User: Which surface does this 68-residue minibinder cover on its target, an Asp23/Gls24 family envelope stress response protein from Actinomycetota?

Target: MEGQASISSEVLARYAADAAREIDGVRGLVASQLYRHRGVRVSSEDGAVSIELHLDVDWGARFPELGRDVQQRVLEYLERMTGSRPAAVNVVIDSVGPSQ

Starting binder: QSSDDLLPLSQRIKFNKVPFKLDEKKKEKVIKYVDEQFKEFAEKNGFTIKFIAKDSGDDLEIEILLTR

Modelled complex:
């Protein structure tokens, strides 16, 4: 890989958010004071990247399947786009809304 | 190898922004609803489950960890 530059946290957060939005039952991401943009926290420690997603989810969603699907899509997409898998993908459901 | 990509599933569900009022009886129903979903999923997919509900008056948070 030419350059070998680290992917910025902002770009990783954008990729993770895009992947999560593709999963049925995800209404969107929830921004907070600490993660005002995209609702994604990216942490890096000793080269290991952890992704934490803050989601707004349909009340009628099957939570376990949704979390698995989000995790899998994020892992697959980030690996494809950046060449490596994050060490963790954590799903935080901050808001639950009516089914659409 | 793990072709199934079944990494440990770590989820945290916060019920401090739900579209309904969480009184004590409703909290109990929500905990049971979530617990039953995750137990069913864990059994079907061969996971061991850790399930912790944190009920602190105004807030309900459920932490779930599924491992194989």
């Amino acid at each position: 890989m030419e350059g070998q530059a680290s992917i910025s946290s902002e770009v990783l957060a954008r990729y993770a958010a895009d992947a999560a939005r593709e999963i049925d039952g995800v209404r969107g991401l929830v921004a907070s004071q600490l993660y005002r943009h995209r609702g994604v926290r990216v942490s890096s420690e000793d080269g290991a990247v952890s992704i934490e997603l803050h989601l707004d989810v349909d009340w009628g969603a099957r939570f376990p399947e949704l979390g698995r699907d989000v995790q899998q899509r994020v892992l697959e997409y980030l690996e494809r786009m950046t060449g490596s898998r994050p060490a963790a993908v954590n799903v935080v459901i901050d808001s639950v809304g009516p089914s659409q | 190898q793990s072709s199934d990509d079944l990494l440990p599933l770590s989820q945290r569900i916060k019920f401090n922004k739900v579209p309904f009022k969480l009184d004590e009886k409703k909290k109990e129903k929500v905990i049971k609803y979530v617990d039953e979903q995750f137990k069913e999923f864990a059994e079907k997919n061969g996971f061991t489950i850790k399930f912790i509900a944190k009920d602190s008056g105004d807030d309900l948070e459920i932490e779930i960890l599924l491992t194989r």

Expert: It covers an exposed strand edge and the neighboring helix and loops. The binder's first strand pairs with target Val91 and Ile93, while its helix lies over target Phe63 and Pro64. All structures and outcomes here are computed predictions, not measurements.

User: Each step mutates the parent, the best binder so far. Does Lys14Asn retain, exceed or fall short of the starting parent's binding?

Expert: It is predicted to retain it. This strand position keeps its backbone hydrogen bond to target Ile93 and trades a salt bridge with target Asp94 for a hydrogen bond, so the charge seems dispensable. The parent stays.

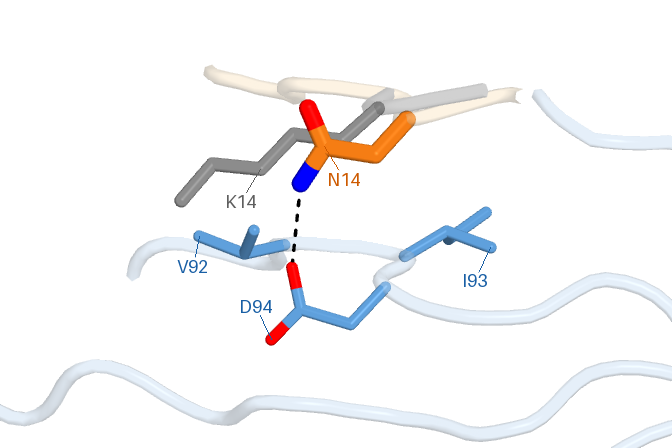
Lys14Asn beside target Val92, Ile93 and Asp94, with the old side chain gray, the new one orange and the target blue. Each close-up shows one of several predicted models, with close polar atoms joined by dashes; the description keeps to bonds found in a majority of the models.

User: Give me a call on Arg12Thr: keep, cut or indifferent?

Expert: Indifferent; predicted binding is flat, so arginine stays. Threonine gives up the salt bridge to target Glu52 and contact with target Val92, but preserves the strand's backbone pairing, which apparently matters more.

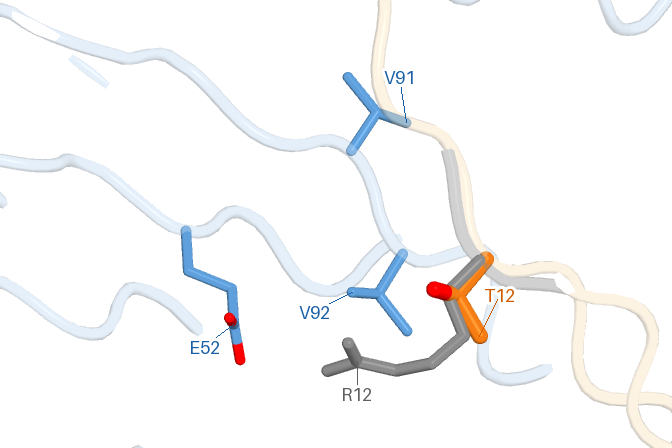
Arg12Thr with target Glu52, Val91 and Val92.

User: Report the expected outcome of Gln11Asn.

Expert: Binding is expected to be impaired. From the strand, glutamine reaches target Val91 and hydrogen-bonds to the backbone of target Phe63. Asparagine, shorter but still polar, holds neither, and binder Lys14 also loses its salt bridge.

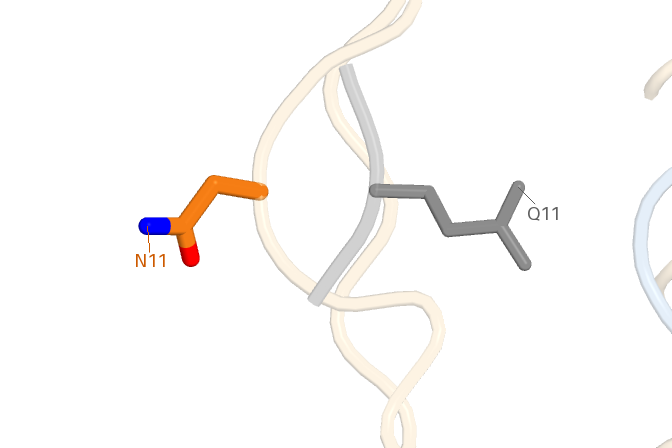
Gln11Asn, with the old binder laid onto the new pose and no target residue close enough to draw.

User: What happens with Phe15Glu?

Expert: Predicted binding gets much weaker. The strand's phenylalanine rests against target Trp59, whereas the variant has no reliable placement. Losing a ring from this aromatic patch is probably costly.

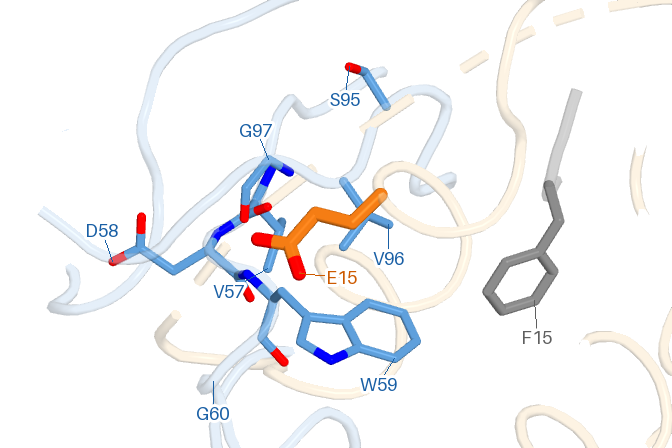
Phe15Glu laid onto the parent's pose, near target Trp59 and Val96.

User: I'm thinking about Gln11Val with Lys14Phe. Worth it?

Expert: Probably, yes; a gain in binding is predicted, and both enter the parent. Binder Val11 loses glutamine's hydrogen bond and only grazes the target strand. Binder Phe14 gives up the salt bridge but lies against target Val92 and Asp94. Valine and phenylalanine both suit strands, though this step cannot divide the credit.

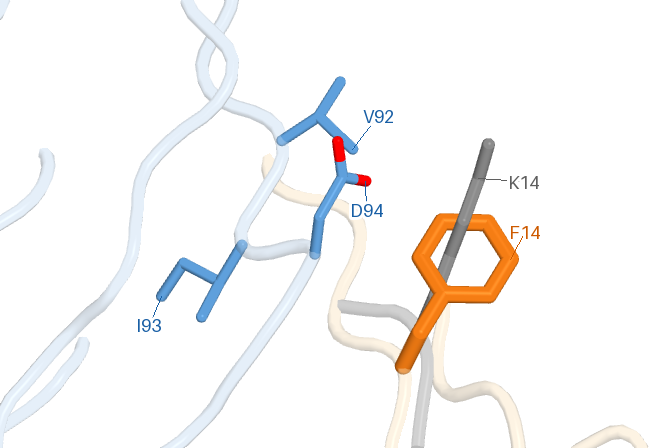
Lys14Phe with target Val92, Ile93 and Asp94.

User: Does Ile13Leu bind more tightly or more loosely than this new parent?

Expert: Far more loosely, by prediction. Isoleucine reaches from the strand to target Phe63 and Ile93; leucine keeps only the latter, and nearby strand contacts slip. The two are isomers, so shape seems to count beyond hydrophobicity.

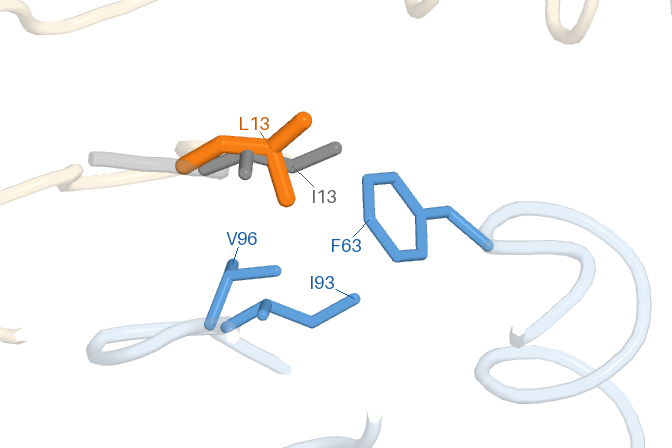
Ile13Leu with target Phe63, Ile93 and Val96.

User: Does Leu9Lys with Phe38Tyr match, exceed or fall short of the parent?

Expert: It is predicted to fall far short, with no trustworthy pose. In the parent, Leu9 on the strand meets target Gly67 and Arg68, and Phe38 on the binder's helix meets target Phe63 and Pro64. Added polarity at either site could be responsible.

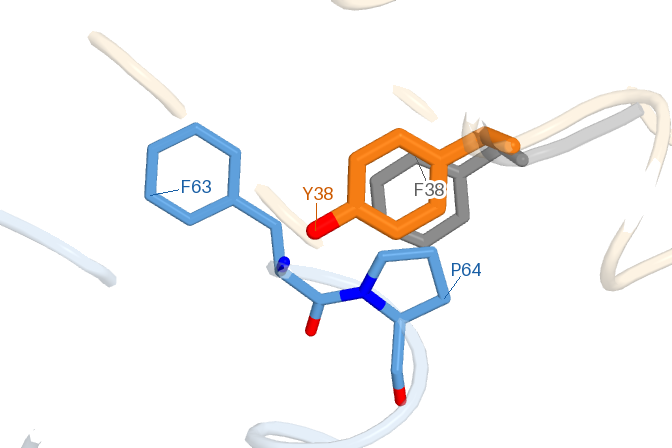
Phe38Tyr laid onto the parent's pose, beside target Phe63 and Pro64.

User: Your call on Arg12Phe: keep, cut or indifferent?

Expert: Cut; modelled binding worsens. The backbone pairing survives and the ring adds contact with target Val92, so the contacts don't explain the loss.

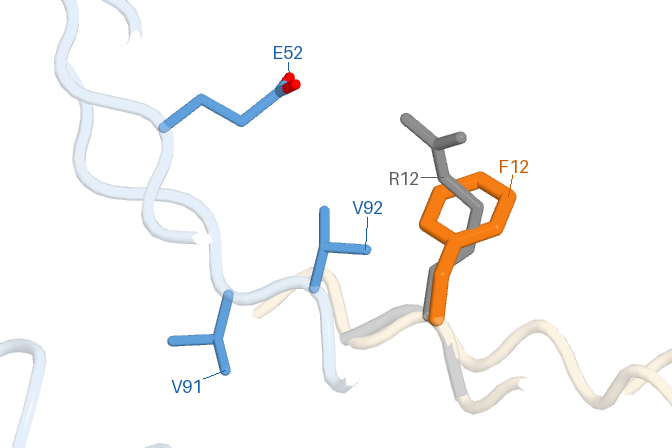
Arg12Phe with target Glu52, Val91 and Val92.

User: What is the expected outcome of Leu7Tyr with Gln37Trp?

Expert: Binding is expected to be much impaired. In the binder's opening loop, tyrosine keeps leucine's contact with target Leu75 and adds target Pro86, Ala87 and Ala88. On the helix, tryptophan touches target Arg62 and Pro64 but loses glutamine's hydrogen bond to the target Phe63 backbone. That loss may matter, but neither mutation is tested alone.

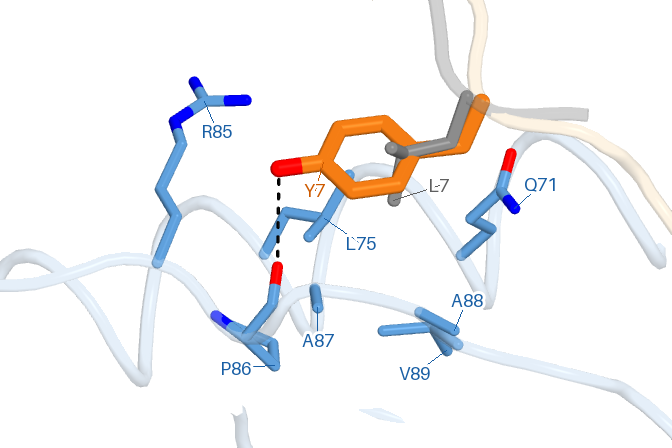
Leu7Tyr with target Leu75, Pro86, Ala87 and Ala88.

User: What happens if we go with Ser10Tyr and Ile13Trp?

Expert: Computed binding weakens sharply. On the strand, tyrosine trades serine's contact with target Asn90 for Val92. Tryptophan leaves target Ile93 for Trp59 and Val96, while binder Phe15, Val30 and Val34 lose their hold on target Trp59 or Phe63. Its bulk may crowd them out, though tyrosine could contribute.

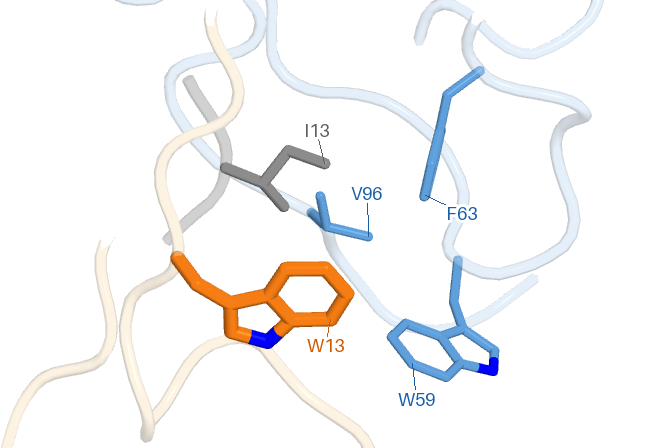
Ile13Trp with target Trp59, Phe63 and Val96, the old binder laid onto the new pose.

User: Is Leu7Asp with Phe14Lys worth it?

Expert: Probably not; binding is predicted to fall. Aspartate lets go of target Leu75, the restored lysine touches target Val92 but not Asp94, and the pose shifts. Either lost hydrophobic side chain might account for it.

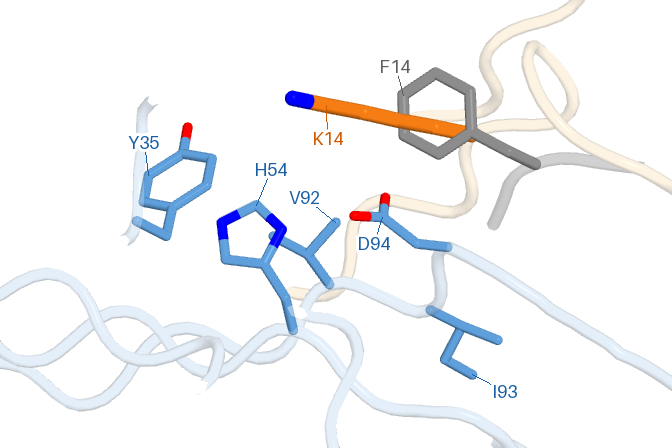
Phe14Lys with target Val92, Ile93 and Asp94.

User: Is binding tighter or looser with Arg12Ala and Phe41Arg?

Expert: It is modelled as much looser, and the binder's placement becomes uncertain. The parent's Arg12 contributes only backbone bonds, while its helix residue Phe41 covers target Pro64, Glu65 and Arg68. Losing that ring is a plausible cause, though it isn't isolated.

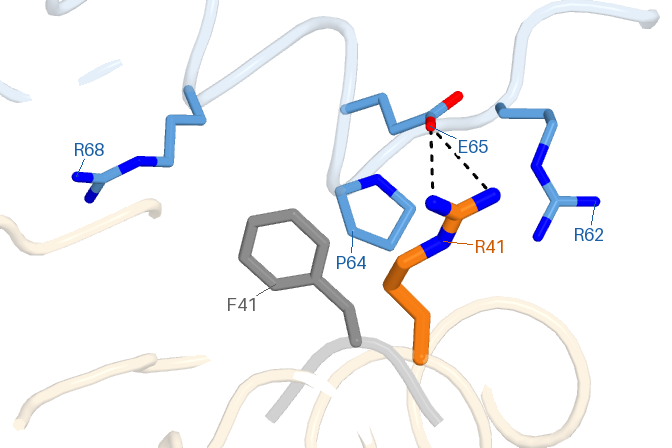
Phe41Arg with target Arg62, Pro64, Glu65 and Arg68.

User: Does Arg12Val with Phe15Pro retain, exceed or fall short of the parent's binding?

Expert: It is expected to fall short. Valine preserves the backbone pairing, but proline loses phenylalanine's contacts with target Trp59 and Val96. Proline also fits strands poorly, although valine may share the blame.

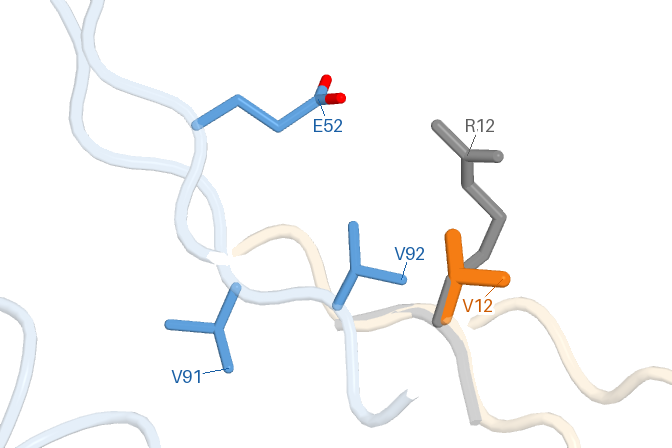
Arg12Val with target Glu52, Val91 and Val92.

User: Keep, cut or indifferent on Asp4Tyr with Leu9Glu?

Expert: Cut; predicted binding worsens greatly. Binder loop position 4 only brushes the target either way. Glutamate abandons leucine's place against target Gly67 and Arg68, and the binder's opening loop rearranges its contacts. Either mutation could contribute.

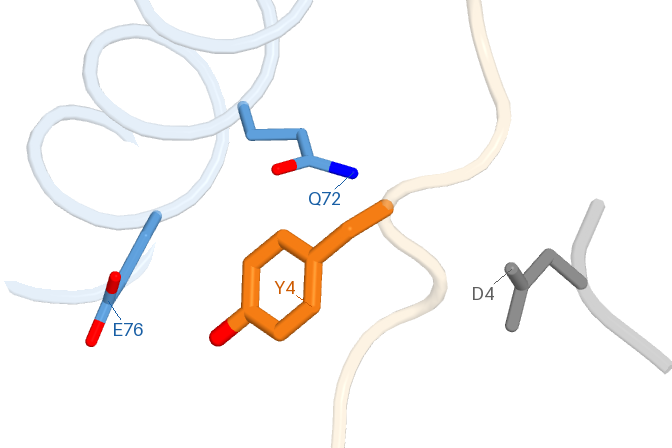
Asp4Tyr with target Gln72 and Glu76, the old binder laid onto the new pose.

User: Report the expected outcome of Phe14Gly with Phe38Tyr.

Expert: A severe loss of binding is expected, and no dependable pose emerges. Glycine removes the ring covering target Val92 and Asp94 and may loosen the strand. Tyrosine adds a hydroxyl where phenylalanine meets nonpolar target Phe63 and Pro64. Their effects can't be separated.

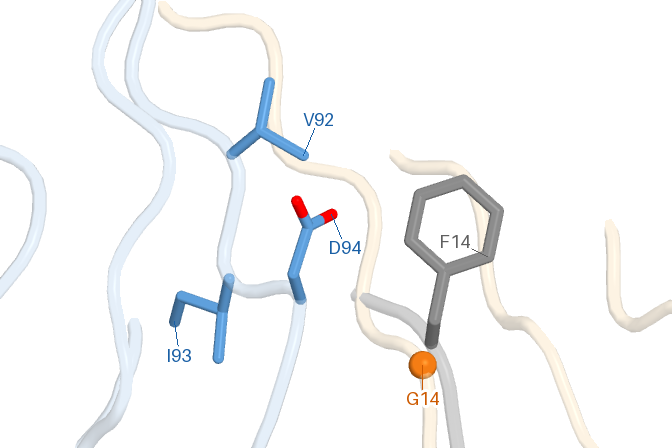
Phe14Gly with target Val92, Ile93 and Asp94.

User: What happens with Leu9Gln alone?

Expert: Predicted binding drops steeply. Glutamine finds no lasting contact, and binder Leu7, Pro8 and Ser10 lose target Leu75, Gln71 and Asn90, respectively. A need for leucine's nonpolar packing against the target helix would fit the lysine, glutamate and glutamine variants alike.

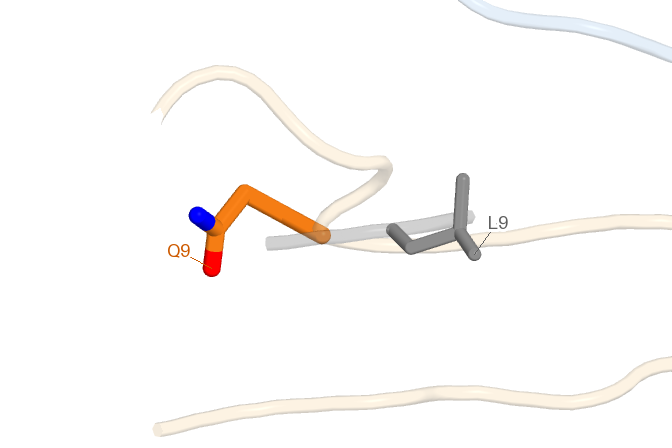
Leu9Gln, with the old binder laid onto the new pose and no target residue near enough to draw.

User: I'm considering Pro19Glu. Worth it?

Expert: Probably, yes; binding is predicted to improve, and the mutation joins the parent. The loop proline makes no consistent contact, and glutamate only skims target Val96 and Ser99. The benefit may be indirect: binder Phe20 gains target Val96, and binder Tyr33 replaces Val30 against target Trp59.

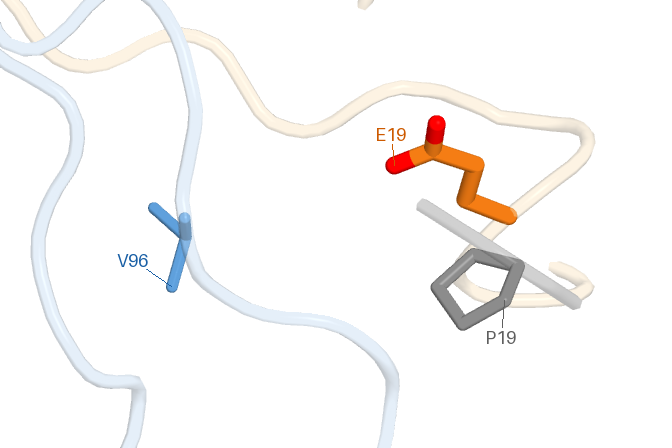
Pro19Glu with target Val96.

User: Which design is best overall?

Expert: The one carrying Gln11Val, Lys14Phe and Pro19Glu, predicted to bind far better than the start, with a confidently modelled interface.

Final binder: QSSDDLLPLSVRIFFNKVEFKLDEKKKEKVIKYVDEQFKEFAEKNGFTIKFIAKDSGDDLEIEILLTR

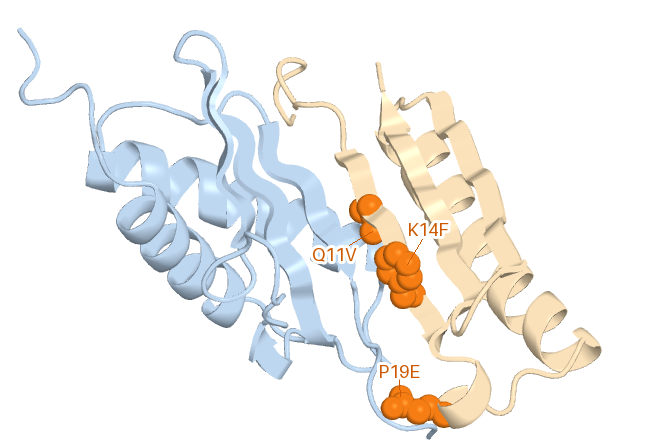
The final complex, target pale blue and binder pale orange, with the changed side chains as orange spheres.

User: What does this target want from a binder?

Expert: The predictions favor a strand whose backbone at positions 10, 12 and 14 pairs with target Val91 and Ile93. Single mutations point to three hydrophobic binder anchors: Leu9 against the target helix, Ile13 against target Phe63 and Ile93, and aromatic Phe15 against target Trp59.

Paired mutations give less certain support to binder Leu7, Val11 and Phe14, to binder Phe38 and Phe41 around target Pro64, and to binder Gln37's hydrogen bond. In the binder's loop, glutamate is favored over proline at 19.

The predictions disfavor polar residues at binder position 9, asparagine at 11, phenylalanine at 12, reshaping 13 and removing the ring at 15.